User: The target is the ELP1 first N-terminal beta-propeller domain-containing protein from Schistosoma.

Target sequence: MFSHQTVPVSNTQYDDGRFEIAWRDDGLYFAVSWIDPLTENRRRIRVYNDTGELFSTTELTNMISPGLCWRPRVQLITTAQRREGRGLDIIFFESNSQRHGEFELIGDESEKFYQVESIMFNPTGSILAVLCSGTQNHPWFSKCY

Starting minibinder: GPPLINLAFFIARFDDDGDVTVYVVRVRTDADDQSDLTVEVEEQSLTSASDELRFPDVTLRDPDNGDIIAVDVRVTVVEDGDDLTIYVEVRIL

Predicted complex (target, then binder):
């Protein structure tokens, strides 16, 4: 059972600190993505079973970005990982939180900096849509604290 | 003034071998009148069976002034063999 939390300041550029939950297609597990103040405000992912018991936690991974869903049928946790430039990868974890792979979504040479607002797969898991926001007149690159 | 909101949809298509192709569809607001939050929609013709992906009630925040808008996004992806057609409709709520 997840409760309301104060939204901590992320240590990752362009992360609004939001809490996200995504259910696996069979409803037996859900994944949570949140900013963990105990790990230097890094975004982390945990997996819970359908009764709310903790099943697994991902290894500490730098630069996880908002955006969380499951790839249906293959049943992979899907999220984004920021590179130091303007680039972004989509990364996968298995239900037991082991890293499963990644691909490049946005190259480092992109002229624009994008923030991930939402991600989702189609029902077969053959198409991933990633909704991003940004502004051409006010690029977000190099915004760090 | 300039557009307040830039939206980009990255569409990743996985083939049978697991290879990924990424397509980009960009949508931006029309900033030339009081409807600065009007979203310009790129539309492609639909020719066969399609998948629809909905992003309901997406909240976007203007990074300069903190203004908040909500949008409803519908992405339709039509696969016809190797061809892919992407249709994006954005509605400001």
């Amino acid at each position: 059972m997840f409760s309301h939390q104060t939204v901590p300041v992320s240590n990752t550029q362009y992360d609004d600190g939001r809490f996200e939950i995504a259910w696996r297609d069979d409803g037996l597990y859900f994944a949570v993505s949140w900013i963990d103040p105990l790990t230097e405000n890094r975004r982390r992912i945990r997996v819970y079973n359908d009764t709310g018991e903790l099943f697994s936690t991902t290894e500490l991974t730098n630069m996880i970005s908002p955006g969380l869903c499951w790839r249906p049928r293959v049943q992979l946790i899907t999220t984004a990982q920021r590179r130091e430039g303007r680039g972004l990868d989509i990364i996968f974890f298995e239900s037991n939180s082991q890293r499963h792979g990644e691909f490049e979504l946005i190259g480092d040479e992109s002229e624009k900096f994008y923030q991930v607002e939402s991600i989702m797969f189609n029902p077969t898991g053959s198409i991933l849509a990633v909704l991003c926001s940004g502004t051409q007149n006010h690029p977000w690159f190099s915004k760090c604290y | 003034g300039p557009p307040l909101i830039n939206l980009a949809f990255f569409i990743a298509r996985f083939d049978d071998d697991g290879d990924v192709t990424v397509y980009v569809v960009r949508v931006r607001t029309d900033a030339d009148d009081q409807s600065d939050l009007t979203v310009e929609v790129e539309e492609q013709s639909l020719t066969s069976a399609s998948d629809e992906l909905r992003f309901p009630d997406v909240t976007l925040r203007d990074p300069d002034n903190g203004d908040i808008i909500a949008v409803d996004v519908r992405v339709t992806v039509v696969e016809d063999g190797d061809d892919l057609t992407i249709y994006v409709e954005v509605r400001i709520l």

All structures and binding effects here are computed, not measured.

The first step changes binder Phe10 to Trp, Val58 to Asp and Pro63 to Thr. On the target, Phe10 touches Leu105, Ile106, Tyr114 and Cys132, Val58 touches Leu131, and Pro63 touches Trp140. Is binding stronger or weaker?

Model: Much weaker, by prediction. No reliable pose emerges, and no single mutation can be blamed. Only improvements carry forward, so the start remains the best design so far.

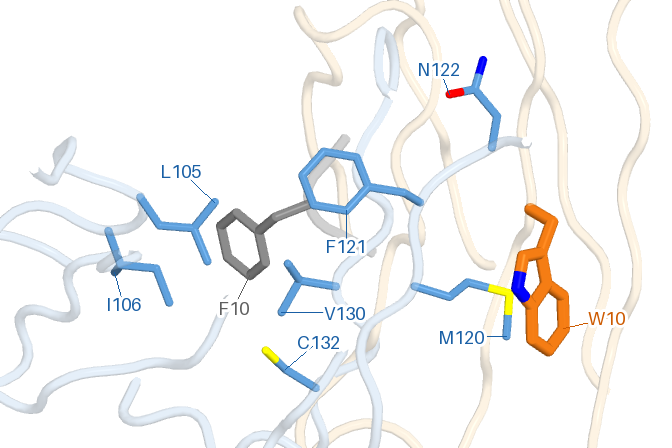
Phe10 (gray) to Trp (orange), overlaid on the earlier pose, with target residues including Leu105, Ile106 and Cys132 in blue. Dashes in these pictures mark polar contacts in a single prediction; the text goes by what most predictions agree on, which may be fewer bonds.

User: Does the binder attach better with just Pro63 to Val, in the loop touching target Trp140?

Model: No, it is predicted to attach far less well. Its placement becomes uncertain, so contacts cannot explain why.

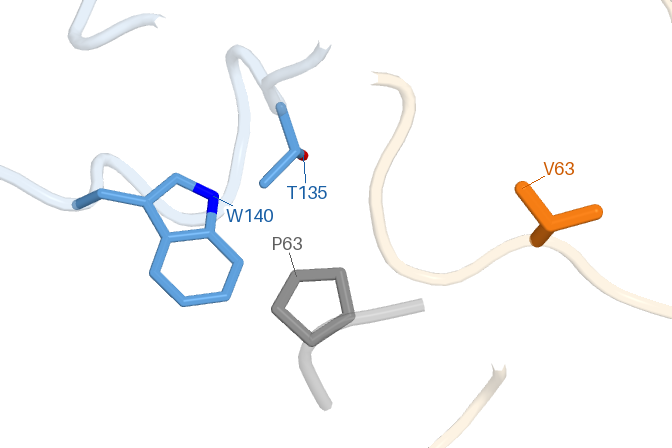
Pro63 to Val, overlaid on the earlier pose, with target Thr135 and Trp140.

User: Next come Phe14 to Thr, Pro63 to Phe and Asp64 to Tyr. Phe14 nestles among target Arg71, Phe92, Phe103 and Phe121, Pro63 meets target Trp140, and Asp64 has no lasting contact. Worse or better?

Model: Most likely far worse, with no dependable pose. The three effects cannot be separated.

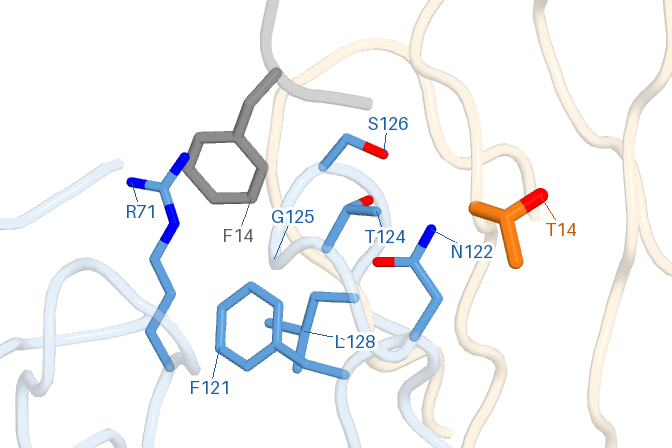
Phe14 to Thr, overlaid on the earlier pose, with target Arg71, Phe121 and Ser126.

User: Good or bad for binding: Asn6 to Asp, Phe10 to Tyr and Arg13 to Phe? These first-strand residues touch target Gly134, the Leu105 patch and Ile127, respectively.

Model: Neither, as modelled. Asp6 gains a salt bridge to target Lys112, Tyr10 loses target Tyr114, and Phe13 keeps target Ile127. Gains and losses may cancel.

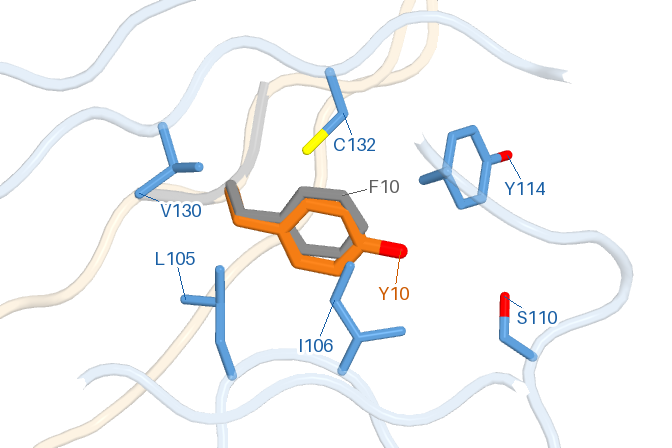
Phe10 to Tyr, with target Leu105, Ile106, Tyr114 and Cys132.

User: Is the interaction reinforced by Ala70 to Glu, a fifth-strand position without stable target contact?

Model: No, it is predicted to stay as is. Glutamate finds no partner either.

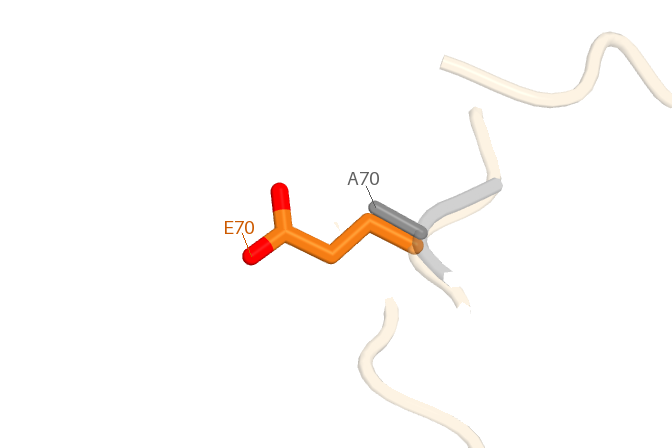
Ala70 to Glu, with no target residue nearby.

User: What would you expect from Pro2 to Glu, at a loop position off the interface?

Model: Probably nothing. The new side chain also stays clear of the target.

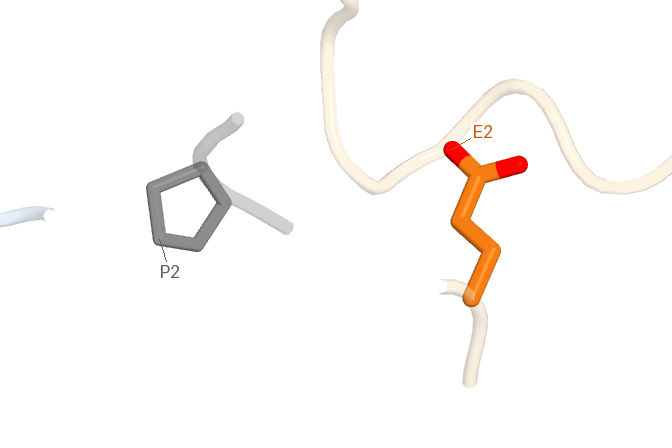
Pro2 to Glu, with the old binder overlaid on the new pose.

User: Fourth-strand Thr59 grazes target Glu117. Is binding stronger or weaker with Thr59 to Arg?

Model: About equal, by prediction. Arginine still only grazes that glutamate despite their opposite charges. The pose shifts, and binder Asn6 loses its backbone hydrogen bond to target Gly134.

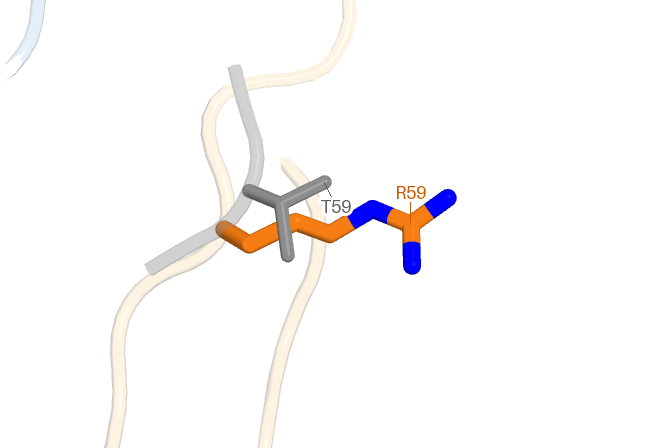
Thr59 to Arg, with no target residue close enough to draw.

User: Asp57, on the same strand, has no lasting target contact. Does Asp57 to Gly make the binder attach better?

Model: No, it is expected to attach about as before. Glycine adds no contact.

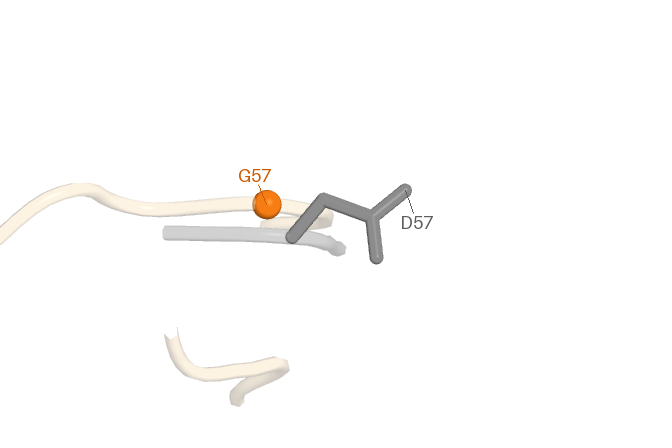
Asp57 to Gly, with no target residue nearby.

User: Does binding get worse or better with Arg54 to Glu, Thr59 to Lys and Pro63 to Trp? The first two brush target Met120 and Glu117, while the proline rests against target Trp140.

Model: Far worse, the prediction says. The binder sits differently, and none of the three holds a target contact. Which is responsible is unclear.

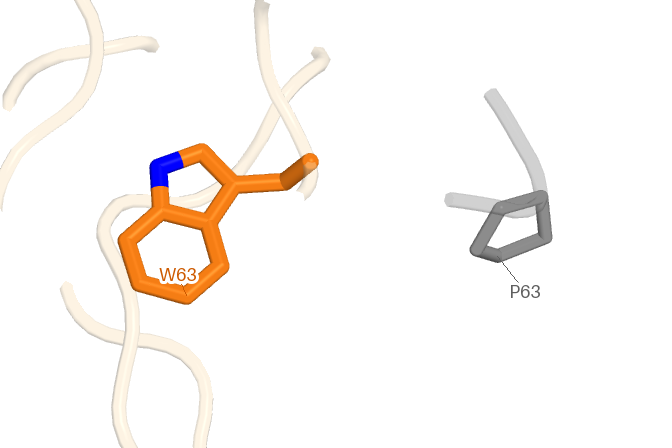
Pro63 to Trp, with the old binder overlaid on the new pose.

User: Good or bad for binding: Pro63 to Asp, beside target Trp140?

Model: Bad, as modelled. Aspartate leaves the tryptophan and merely skims target Thr135. It may suit this loop's shape poorly.

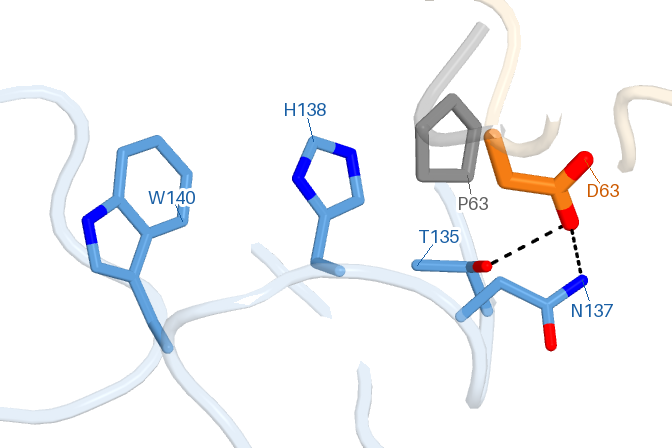
Pro63 to Asp, with target Thr135, His138 and Trp140.

User: Do Gln34 to Glu, Thr59 to Arg and Pro63 to Ala reinforce the interaction? Loop residue Gln34 has no regular partner, Thr59 grazes target Glu117, and Pro63 meets target Trp140.

Model: No, it is predicted to stay as is. Glu34 remains free, Arg59 still grazes, and Ala63 loses contact, suggesting that packing against target Trp140 is dispensable.

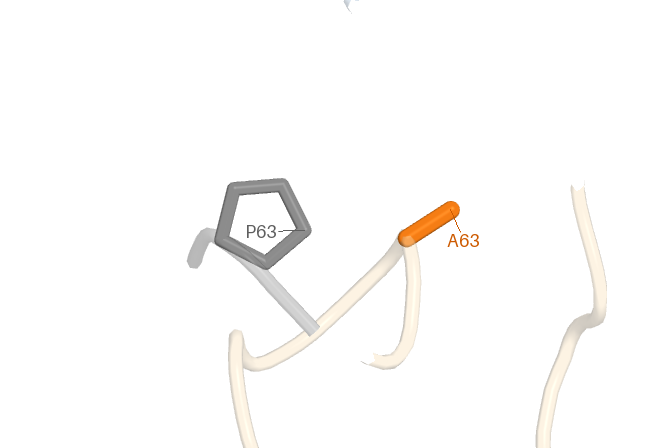
Pro63 to Ala, with the old binder overlaid on the new pose.

User: Binder Arg13 lies against target Ile127. What should Arg13 to Ser do to binding?

Model: Nothing much is expected. Serine gives up that packing and just brushes target Ser126, so a long side chain seems unnecessary.

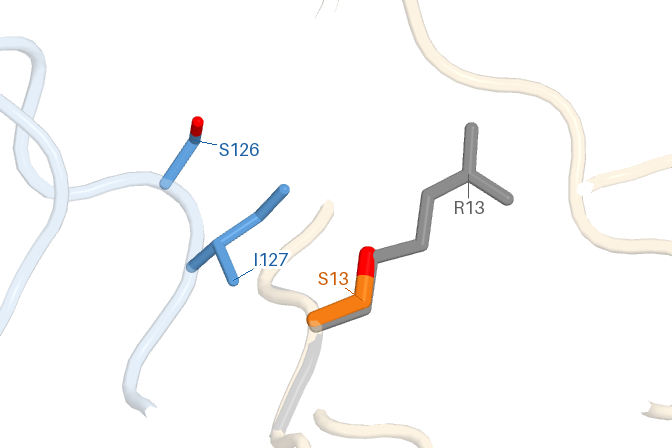
Arg13 to Ser, with target Ser126 and Ile127.

User: Stronger or weaker with Pro63 to Glu, again replacing the partner of target Trp140?

Model: Neither; predicted binding is about equal. Glutamate only skims target Gly134. The contacts do not explain why it fares better than aspartate.

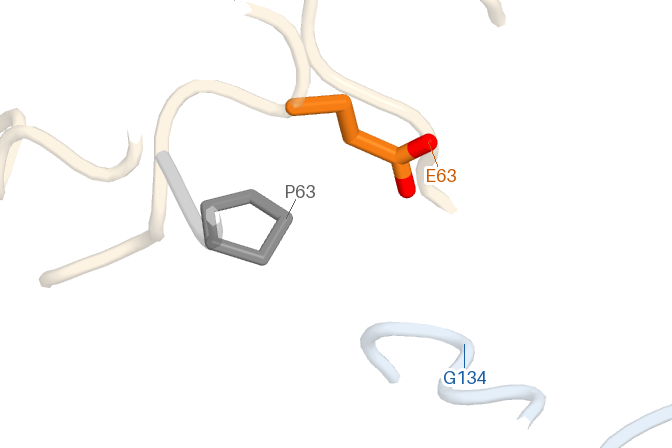
Pro63 to Glu near target Gly134, with the old binder overlaid on the new pose.

User: Does the binder attach better after Thr47 to Asp, Val58 to Ile and Ile69 to Val? Fourth-strand Val58 touches target Leu131; Thr47, in a loop, and fifth-strand Ile69 lack stable contacts.

Model: Yes, it is predicted to attach better, and this becomes the best design so far. Ile58 reaches target Glu117 as well as Leu131, while the other two remain unengaged. Isoleucine's extra carbon may improve packing, though its effect is not isolated.

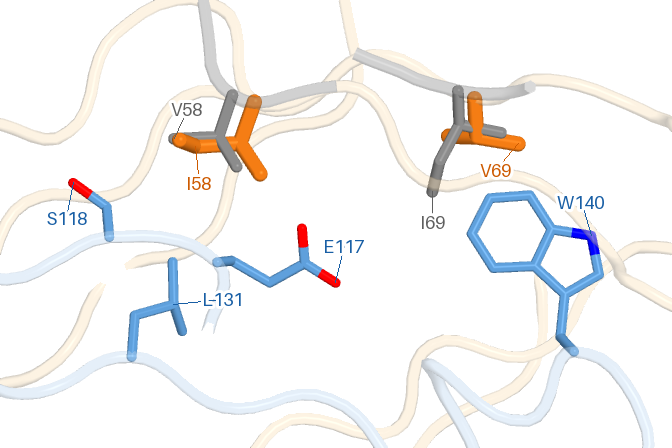
Val58 to Ile and Ile69 to Val, with target Glu117, Ser118, Leu131 and Trp140.

User: In that design, first-strand Phe9 rests on target Leu131. Worse or better with Phe9 to Ile?

Model: Better, by prediction, making this the best design so far. Ile9 keeps target Leu131 and binder Val73 now joins it, while binder Leu60 and Pro63 leave target Trp140. The smaller, branched residue may suit the strand and let its neighbours pack closer.

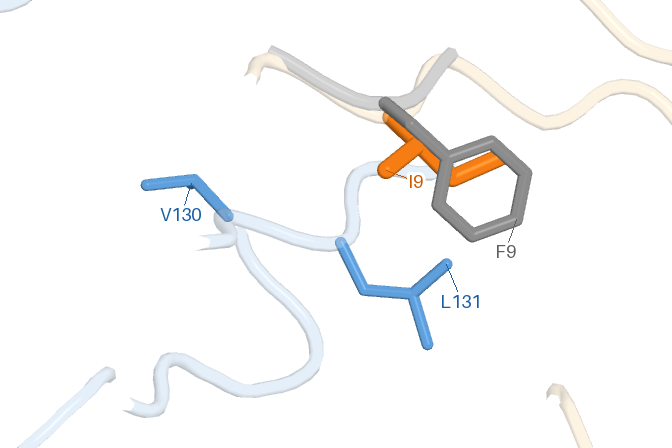
Phe9 to Ile, with target Val130 and Leu131.

User: Good or bad: Phe10 to Tyr, Val20 to Ile and Ile58 to Ala? They currently touch the target's Leu105 patch, Phe103 and Leu131, respectively.

Model: Bad for predicted binding, so all are dropped. Tyr10 again loses target Tyr114, Ile20 keeps target Phe103, and Ala58 scarcely reaches target Leu131. Since Tyr10 appears in an earlier neutral combination, lost hydrophobic bulk at 58 is a plausible but unproven cause.

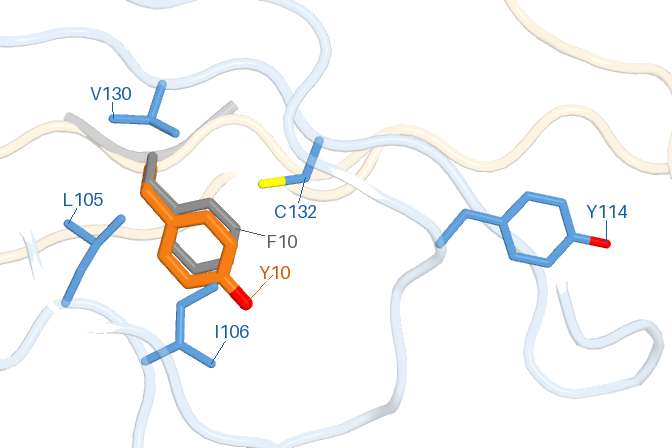
Phe10 to Tyr, with target Leu105, Ile106, Tyr114 and Cys132.

User: Binder Pro63 now lies against target Thr135 and His138. Does Pro63 to Trp reinforce the interaction?

Model: No, it is predicted to stay as is. Tryptophan meets target Tyr145 instead, perhaps an even trade.

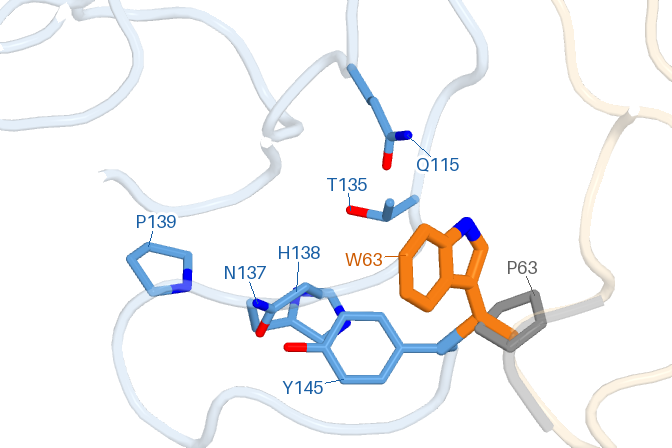
Pro63 to Trp, with target Thr135, His138 and Tyr145.

User: What would you expect from Phe14 to Tyr, among target Arg71, Phe92, Phe103 and Phe121?

Model: Probably no change. Tyrosine loses target Phe92, but its similar ring keeps the rest, which may suffice.

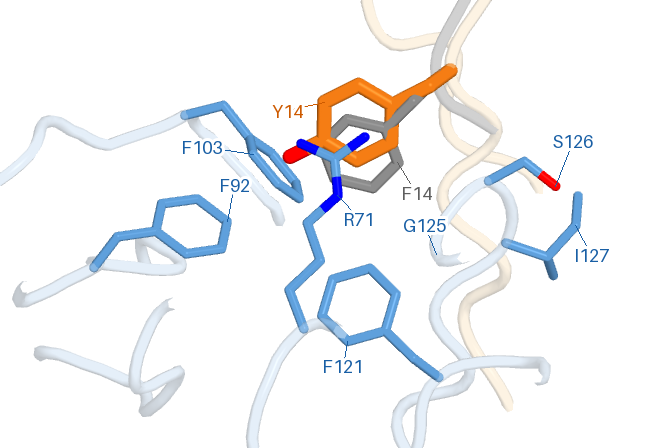
Phe14 to Tyr, with target Arg71, Phe92, Phe103 and Phe121.

User: Stronger or weaker with Phe14 to Gln, in that same aromatic pocket?

Model: About equal, as computed. Glutamine loses the packing but hydrogen-bonds to target Arg71, which may compensate. The backbone bond to target Ser126 persists.

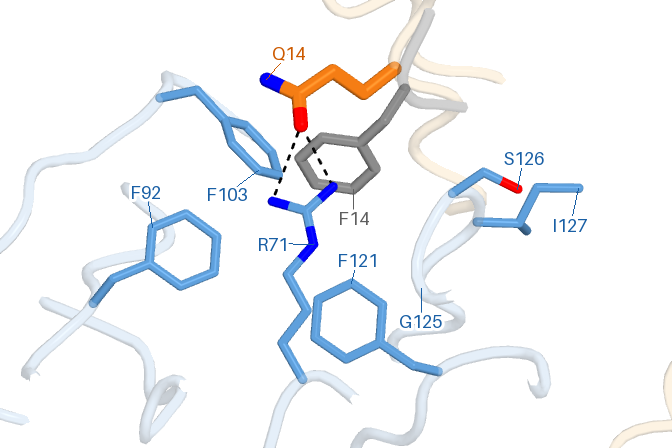
Phe14 to Gln, with target Arg71, Phe92, Phe103 and Phe121.

User: Which design is best overall?

Model: The one carrying Phe9 to Ile, Thr47 to Asp, Val58 to Ile and Ile69 to Val. It is predicted to bind far better than the start, with a confidently modelled interface.

Final sequence: GPPLINLAIFIARFDDDGDVTVYVVRVRTDADDQSDLTVEVEEQSLDSASDELRFPDITLRDPDNGDIVAVDVRVTVVEDGDDLTIYVEVRIL

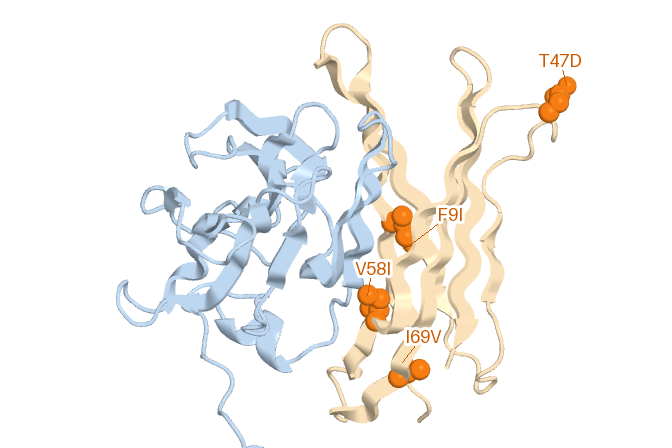
The final complex, target pale blue and binder pale orange, with changed side chains as orange spheres.

User: What does this target want from a binder?

Model: The predictions favor a strand that pairs with the target's own, with backbone hydrogen bonds from binder positions 6, 8, 10, 12 and 14 to target Gly134, Cys132, Val130, Leu128 and Ser126.

They also favor hydrophobic side chains around target Leu131, supplied by binder Leu7, Ile9, Phe55, Ile58 and Val73. Isoleucine over phenylalanine at 9 is the only isolated gain. Binder Phe10 covers the target's Leu105 patch, position 14 accepts phenylalanine, tyrosine or glutamine, and 13 is permissive.

They caution against alanine or aspartate at binder position 58 and tryptophan at 10, though these appear only in combinations. Loop position 63 is erratic: valine and aspartate each weaken predicted binding, and no replacement tried beats proline. Single charges added away from the interface bring no predicted benefit.